A surface that mixes exposed aromatic and aliphatic side chains with polar amides and hydroxyls poses a double problem: a binder has to cover the greasy groups without leaving the polar ones buried and unpaired. The site here is such a surface, formed mostly by helices, on ribosomal protein S10 from an unclassified Nitzschia.

Target sequence: MEEIIVNRVRVRIESYNHRSLNFAQKYIINTLKISSKILFINLISLPMTKKIYCVLRSPHVDKDSREHFEIRTHKRILDIYYNSKFNIVNFFDFINLNLSPEIFFRVIAI

Starting minibinder, 65 residues: SKEEQKEMLRMFIRVLEKIQREFDDEEVEELLQEARDALADPDVTDEEIEELNKDIFDGYMRLKQ

The two are predicted to dock like this:
Amino acid sequence: MEEIIVNRVRVRIESYNHRSLNFAQKYIINTLKISSKILFINLISLPMTKKIYCVLRSPHVDKDSREHFEIRTHKRILDIYYNSKFNIVNFFDFINLNLSPEIFFRVIAI
Amino acid sequence: SKEEQKEMLRMFIRVLEKIQREFDDEEVEELLQEARDALADPDVTDEEIEELNKDIFDGYMRLKQ
């Protein structure tokens, strides 16, 4: 007997590279849209996180100036609502074959 | 758009190539040839590319069942 149950999964993707994150987001959403078993996709853009590092550049006395490095982390959340007949695990395996190593991809249940 | 579908097809070809290295499957080889021919064809339609993307994705999802 066919029974339609709606499942939900939350995917968090992060990257230091904004362009790579946009590409990964687009790739995931467009691939999901191929299947009729995907009911709804909600995209949430999270605030960028910025971390600043201050390091001494050299042991030279003359080089008393500090260098600052800024690391920006761009973040997106995708809430995917899908028919329970859709194998979400296999989808994630499919996507992971092509994700750039710059993309931090995590699945959050519920 | 046709360009977005072509970019997706290029990504899917990479998936098929990884599968082919591991399993040497005749059906995968046929899909690879079809996908490569479609990208090389200047007259390929949006619908043909879209159908190929669907066939590749659906095929993968069935094999992994």

Every structure and every effect on binding described here comes from computation, and none has been measured.

The starting binder meets the target with helices 1 and 3. On helix 1, Glu4 forms a salt bridge with target Lys26, while Met8, Met11, Phe12 and Val15 cover a patch that includes target Phe23, Tyr27, Ile34, Phe94 and Leu97. On helix 3, Phe57, Tyr60 and Met61 face the target's Phe86, Phe91 and Phe94. Each round makes substitutions in the parent, the best design so far, and is judged against it.

Round 1 makes D37R in helix 2, and predicted affinity is essentially unchanged. Neither aspartate nor arginine keeps up a contact with the target, so the charge reversal probably lies too far from the interface to matter. The starting design remains the parent.

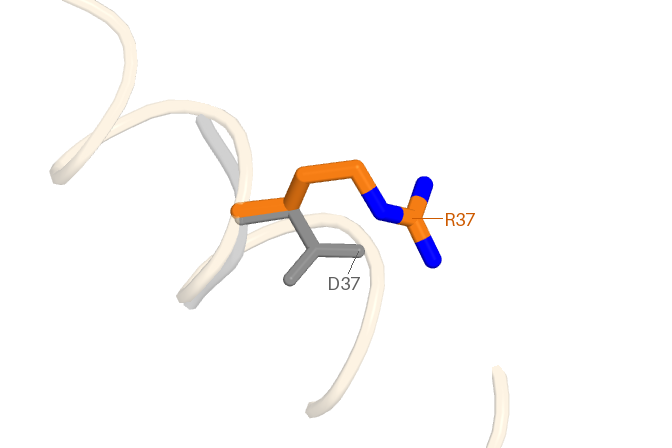
D37R, with the old side chain in gray and the new one in orange; target residues, blue in other close-ups, are too distant to be drawn. The close-ups each come from a single predicted structure, whose polar contacts are dashed; the text goes by what most predictions agree on, which may be fewer bonds.

Round 2 makes E51Q in helix 3, which is predicted to strengthen binding. The substitution removes a negative charge while keeping the side chain's shape. Neither Glu51 nor Gln51 engages the target consistently, so the contacts do not explain the gain. E51Q is carried forward.

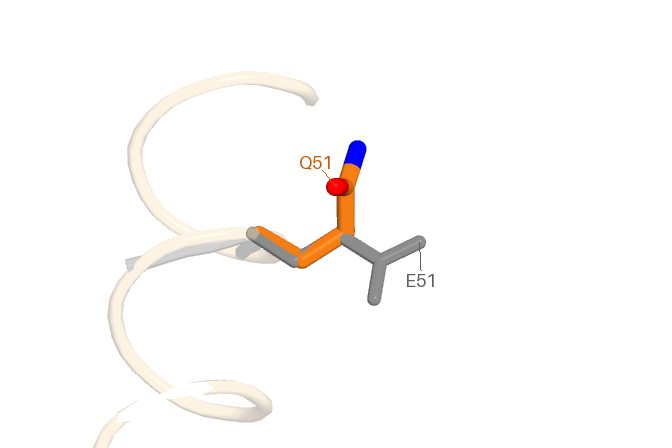
E51Q, with no target residue near enough to be drawn.

Round 3 pairs E4K with V15I in helix 1, and predicted affinity falls sharply. Binder Glu4 gives up its salt bridge with target Lys26, and the lysine replacing it only grazes target Asn30. Ile15 keeps the valine's contacts with target Phe94 and Leu97 and adds Asn98. Nearby, binder Met8 gains target Ile34, but Met11 loses target Asn98 and Phe12 loses target Tyr27. Either the broken charge pair or crowding by the larger isoleucine could be responsible, and neither substitution is kept.

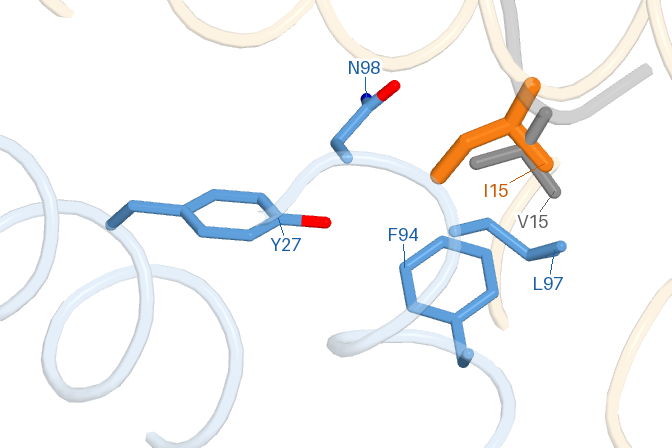
V15I beside target Tyr27, Phe94, Leu97 and Asn98.

In round 4, F12K and Y60F give a variant that ranks far lower. In the parent, binder Phe12 lies among target Tyr27, Thr31, Ile34 and Phe94, and binder Tyr60 rests against that same Phe94. The variant cannot be placed reliably on the target, so its contacts are unknown. Burying a lysine charge in a largely nonpolar hollow is a plausible cost, although the loss of the tyrosine hydroxyl is not tested separately.

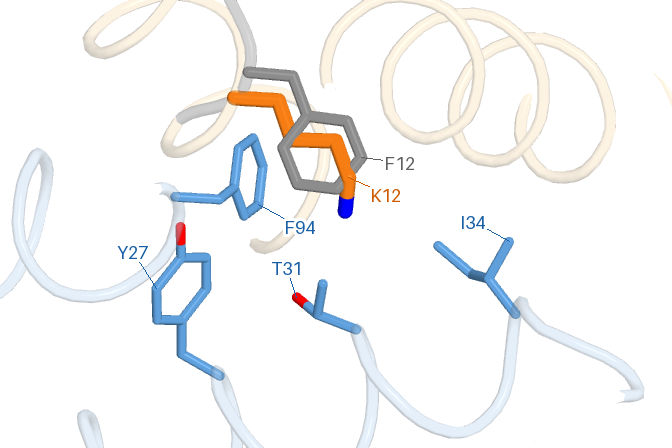
F12K among target Tyr27, Thr31, Ile34 and Phe94.

Round 5 combines M8W, R14Q and Y60D, and the result is predicted to bind much more weakly. Beforehand, binder Met8 lies against target Asn30, Arg14 just brushes target Asn98, and Tyr60 covers part of target Phe94. No dependable bound arrangement emerges afterwards. Tryptophan may be too bulky beside the target helix, and aspartate is a poor partner for a phenyl ring, but these effects cannot be separated.

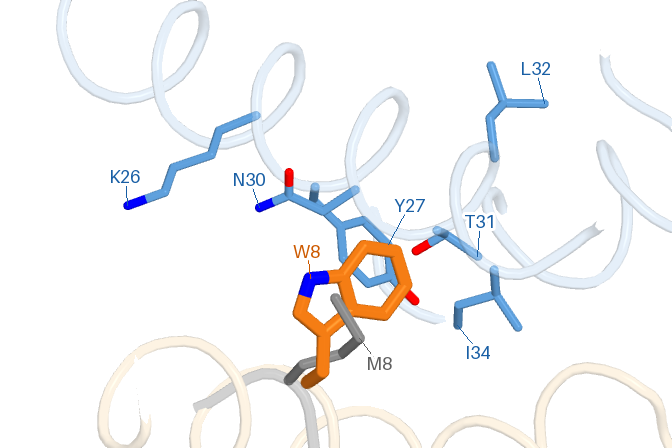
M8W, with the variant laid onto the parent's pose, near target Lys26, Tyr27, Asn30, Thr31 and Ile34.

Round 6 introduces F12L, F57M and M61F, which together are predicted to weaken binding greatly. Leu12 reaches only target Phe94, giving up Tyr27, Thr31 and Ile34. On helix 3, Met57 retains most of the old ring's neighbours but loses target Phe86, while Phe61 touches the same target residues as the methionine did. Binder Tyr60 gains contact with target Asn90, including a hydrogen bond to its backbone. The reduced coverage at position 12 looks the likeliest cause, though this round alone cannot show it.

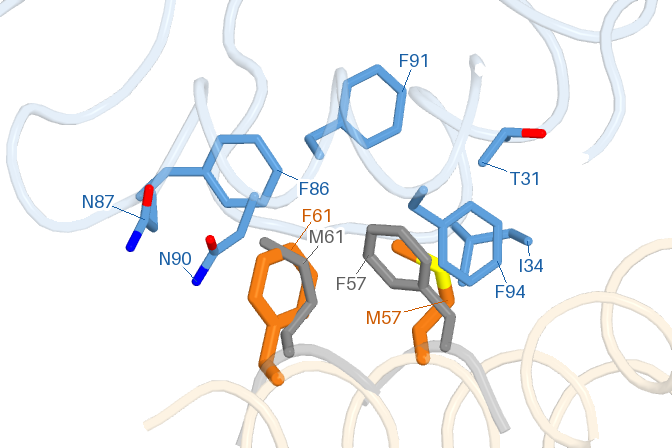
F57M and M61F with target Thr31, Ile34, Phe86, Asn87, Asn90, Phe91 and Phe94.

With F12D and K64A in round 7, predicted affinity drops steeply. The substitutions remove the ring that fills the hollow between target Tyr27 and Phe94, along with the lysine side chain that leans on target Asn90. The modelled complex is too uncertain to show new contacts. A carboxylate is costly to strip of water, so Asp12 is probably ill suited to this sheltered position.

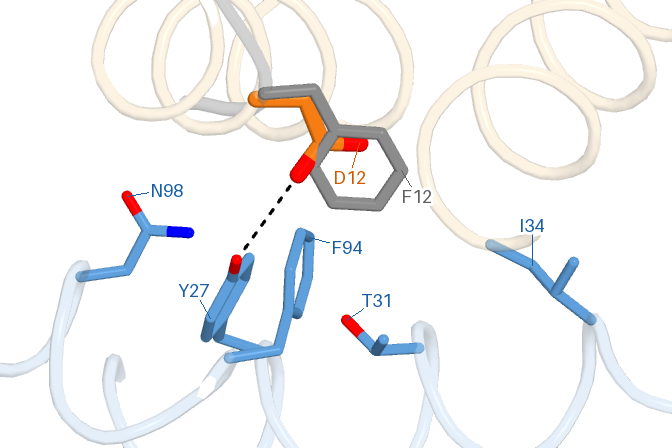
F12D with target Tyr27, Thr31, Ile34, Phe94 and Asn98.

Round 8 places E4K, M11R and F12N along helix 1, and the variant ranks far below the parent. The salt bridge to target Lys26 disappears. Arg11 keeps target Phe23 but loses the methionine's contacts with Tyr27 and Asn98, including a backbone hydrogen bond to the latter. Asn12 hydrogen-bonds to target Tyr27 and touches Phe94, without reaching Thr31 or Ile34, and binder Lys64 leaves target Asn90. The new polar contact apparently cannot repay so much lost packing and charge pairing.

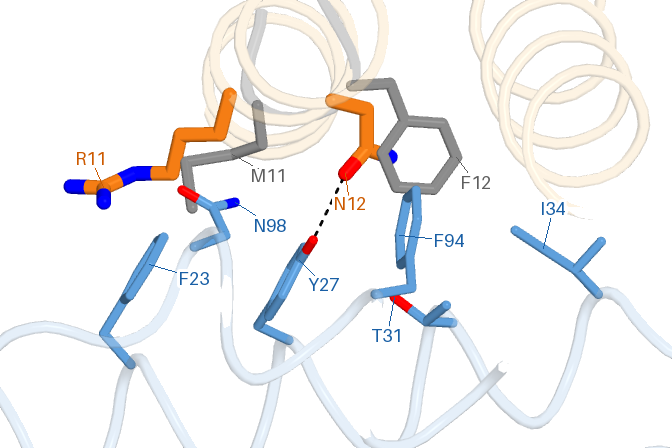
F12N and M11R facing target Phe23, Tyr27, Thr31, Ile34, Phe94 and Asn98.

Round 9 tries F12V, N53V and M61Y, and predicted binding is much weaker. In the parent, binder Asn53 only skims target Ile34, whereas Met61 nestles among target Phe86, Asn87, Asn90 and Phe91. The variant has no trustworthy placement, so any explanation is tentative. Valine may be too short to stand in for the ring at position 12, and a rigid tyrosine may fit poorly where methionine can bend.

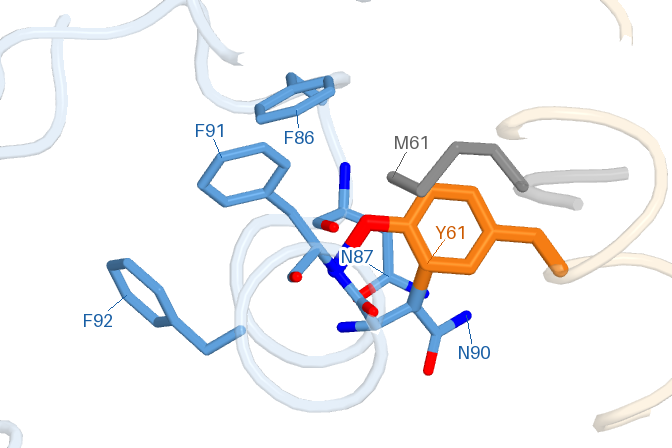
M61Y beside target Phe86, Asn87, Asn90, Phe91 and Phe92.

In round 10, M11F, F57Y and K64D bring a large fall in predicted affinity. All three alter interface residues: binder Met11 lies on target Phe23, Tyr27 and Asn98, Phe57 sits against the target's phenylalanine cluster, and Lys64 meets target Asn90. Again the new contacts cannot be read with confidence. A buried hydroxyl at position 57 or a stiff ring at position 11 could be costly, but neither is isolated.

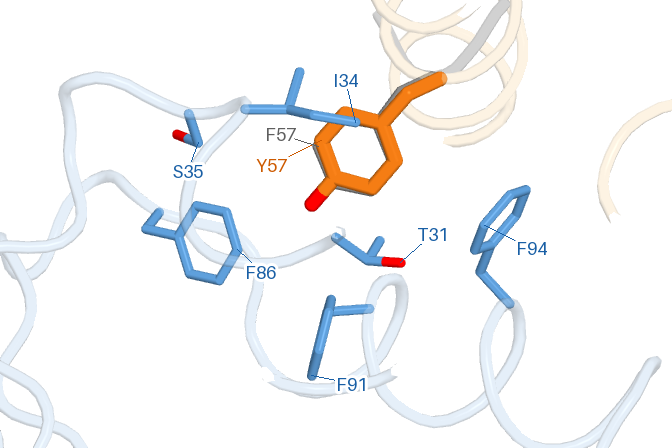
F57Y among target Thr31, Ile34, Ser35, Phe86, Phe91 and Phe94.

Round 11 makes V15K alone, which is predicted to weaken binding. Lys15 still lies along target Phe94 and Leu97 and adds a hydrogen bond to the backbone of target Asp93. However, binder Lys18 loses its hydrogen bond to the backbone of target Leu97, and Lys64 parts from target Asn90. A compact nonpolar side chain seems to suit this patch better than a long charged one. The parent is still the starting design with E51Q.

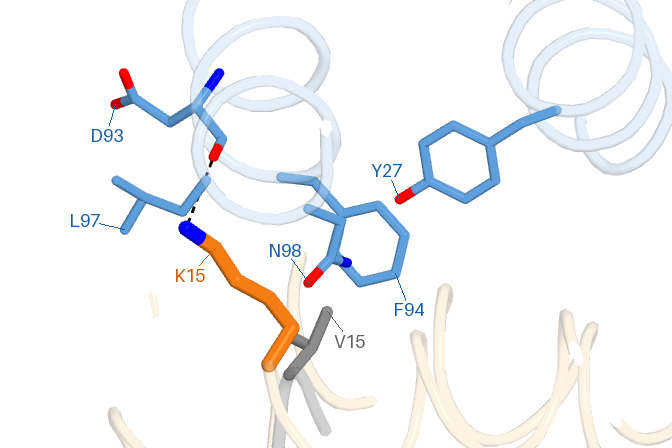
V15K near target Tyr27, Asp93, Phe94, Leu97 and Asn98.

Round 12 brings Q5L and E7R into helix 1, and predicted affinity rises. Position 5 has no lasting target contact as either glutamine or leucine. Glu7, which touches target Phe23 in the starting model, has no stable partner in this parent, whereas Arg7 lies against that ring. Binder Met8 also picks up target Thr31 and Ile34. Arginine's long chain and flat cationic tip generally suit an aromatic face, which may explain the gain, though Leu5 could contribute by favouring the helix. Both substitutions join the parent.

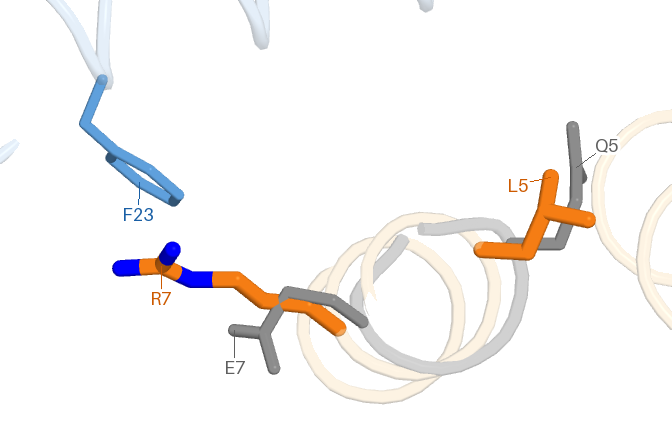
E7R and Q5L with target Phe23.

Round 13 repeats V15K on the new parent, and the variant ranks lower. This time Lys15 keeps target Phe94 but loses Leu97. The hydrogen bonds from binder Met11 to target Asn98 and from binder Lys18 to target Leu97 also go, as does the contact of Met8 with target Ile34. The same outcome in two backgrounds supports a preference for valine over lysine here.

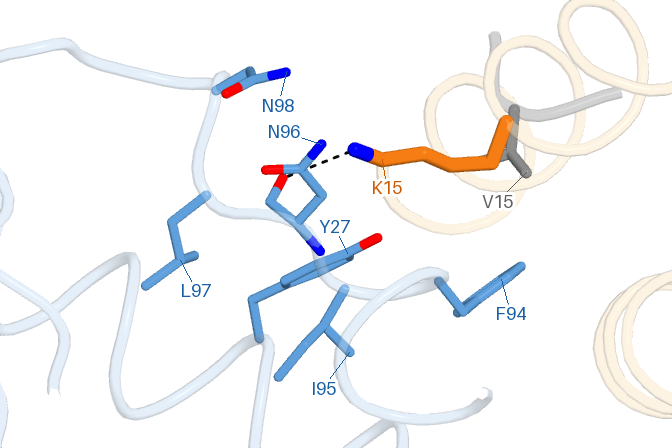
V15K with target Tyr27, Phe94, Ile95, Asn96, Leu97 and Asn98.

Round 14 tests F12L by itself, and the design is predicted to bind far more weakly. As in round 6, leucine holds on to target Phe94 and loses Tyr27, Thr31 and Ile34. Binder Met8 also slips from target Ile34, and Met61 from target Phe91. Hydrophobic character alone appears insufficient at this position, perhaps because leucine lacks the reach and flat face with which phenylalanine spans the hollow.

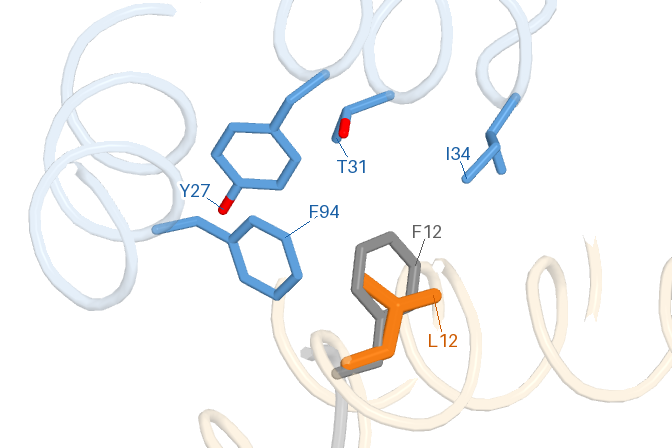
F12L among target Tyr27, Thr31, Ile34 and Phe94.

Round 15 makes F12N alone; predicted affinity falls, though less severely than with leucine. Asn12 stays against target Tyr27 and Phe94 and forms hydrogen bonds to Tyr27 and Asn98, but it does not reach Thr31 or Ile34. Binder Met8 also leaves those two residues, shifting to target Phe23, Lys26 and Tyr27, and binder Lys18 loses its hydrogen bond to target Leu97. The amide's polar contacts may partly offset the missing ring. The parent keeps Phe12.

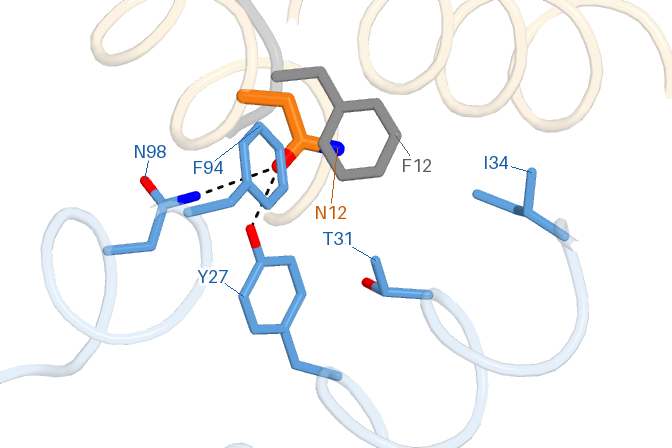
F12N with target Tyr27, Thr31, Ile34, Phe94 and Asn98.

Round 16 makes G59A in helix 3, and the variant ranks about level with the parent. Neither residue has a persistent target contact. Alanine usually stabilises a helix relative to glycine, but no benefit shows here. Binder Lys18, Met61 and Lys64 lose contact with target Leu97, Phe91 and Asn90, respectively, at no evident net cost. G59A is not carried forward.

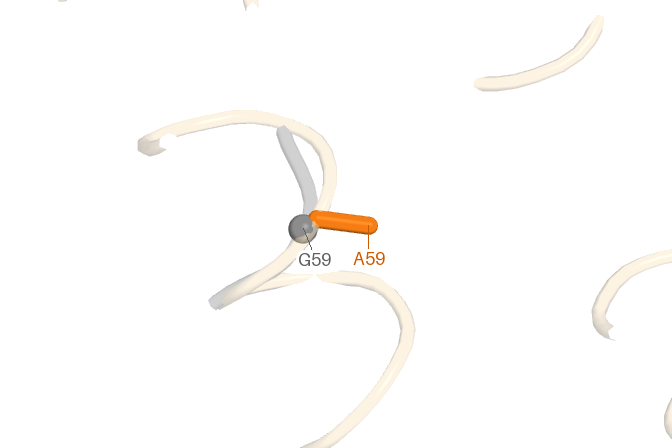
G59A, with no target residue close enough to appear.

Round 17 combines F12N, E50Q and F57L, and the design is predicted to bind more tightly. Asn12 hydrogen-bonds to target Tyr27 and sits against Tyr27 and Phe94. Gln50 forms a hydrogen bond to target Asn30, where the glutamate had no regular partner. Leu57 keeps target Phe91 and Phe94 and adds Ser35, giving up Thr31, Ile34 and Phe86. Binder Met8 again moves from target Thr31 and Ile34 to Phe23, Lys26 and Tyr27, and Met11 loses its backbone hydrogen bond to target Asn98. Since F12N alone ranks lower on the same parent, E50Q, F57L or both must turn the result around. Possibly the smaller side chains at positions 12 and 57 let the helices settle differently and bring Gln50 within reach. All three are kept.

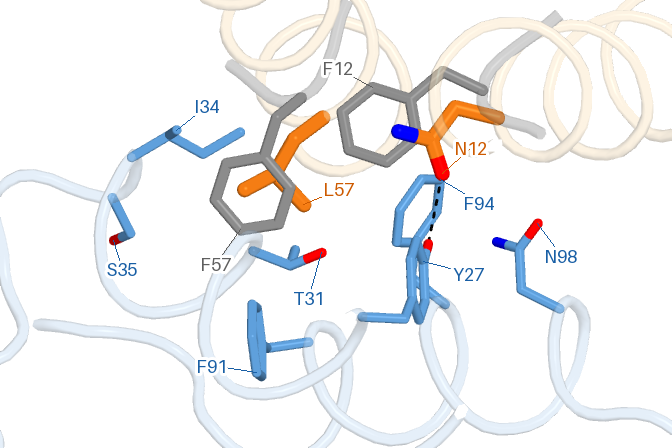
F57L and F12N with target Tyr27, Thr31, Ile34, Ser35, Phe91, Phe94 and Asn98.

The round 17 design is the best overall and ranks far higher than the start. It carries Q5L, E7R, F12N, E50Q, E51Q and F57L.

Final sequence: SKEELKRMLRMNIRVLEKIQREFDDEEVEELLQEARDALADPDVTDEEIQQLNKDILDGYMRLKQ

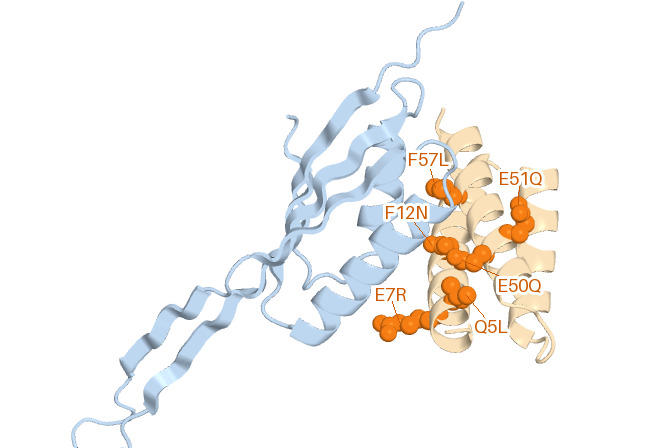
The whole final complex, with the target in pale blue, the binder in pale orange and the side chains that differ from the start as orange spheres.

For this target, the predictions favour a binder that covers the exposed aromatic rings with mostly nonpolar side chains and offers neutral hydrogen-bonding groups to the polar residues among them. On helix 1, that means flexible methionines at positions 8 and 11 over target Phe23 and Tyr27, and a compact valine at 15 against target Phe94 and Leu97. At the edge, Glu4 pairs with target Lys26 and Arg7 lies on target Phe23. On helix 3, Leu57, Tyr60 and Met61 cover the target's Phe86, Phe91 and Phe94, flanked by Gln50 at target Asn30, Lys54 at target Ile34 and Lys64 at target Asn90. Most of these preferences rest on modelled contacts and combined substitutions, whereas glutamine at 51 is favoured on its own, despite having no clear partner.

Binder position 12 appears to need a side chain that engages both Tyr27 and Phe94 of the target: phenylalanine, or asparagine when Gln50 and Leu57 accompany it. The predictions disfavour leucine at 12 and lysine at 15 directly. With less certainty, they also argue against a charge at 11, 12 or 60, a lysine facing target Lys26, and bulky aromatics in place of the interface methionines.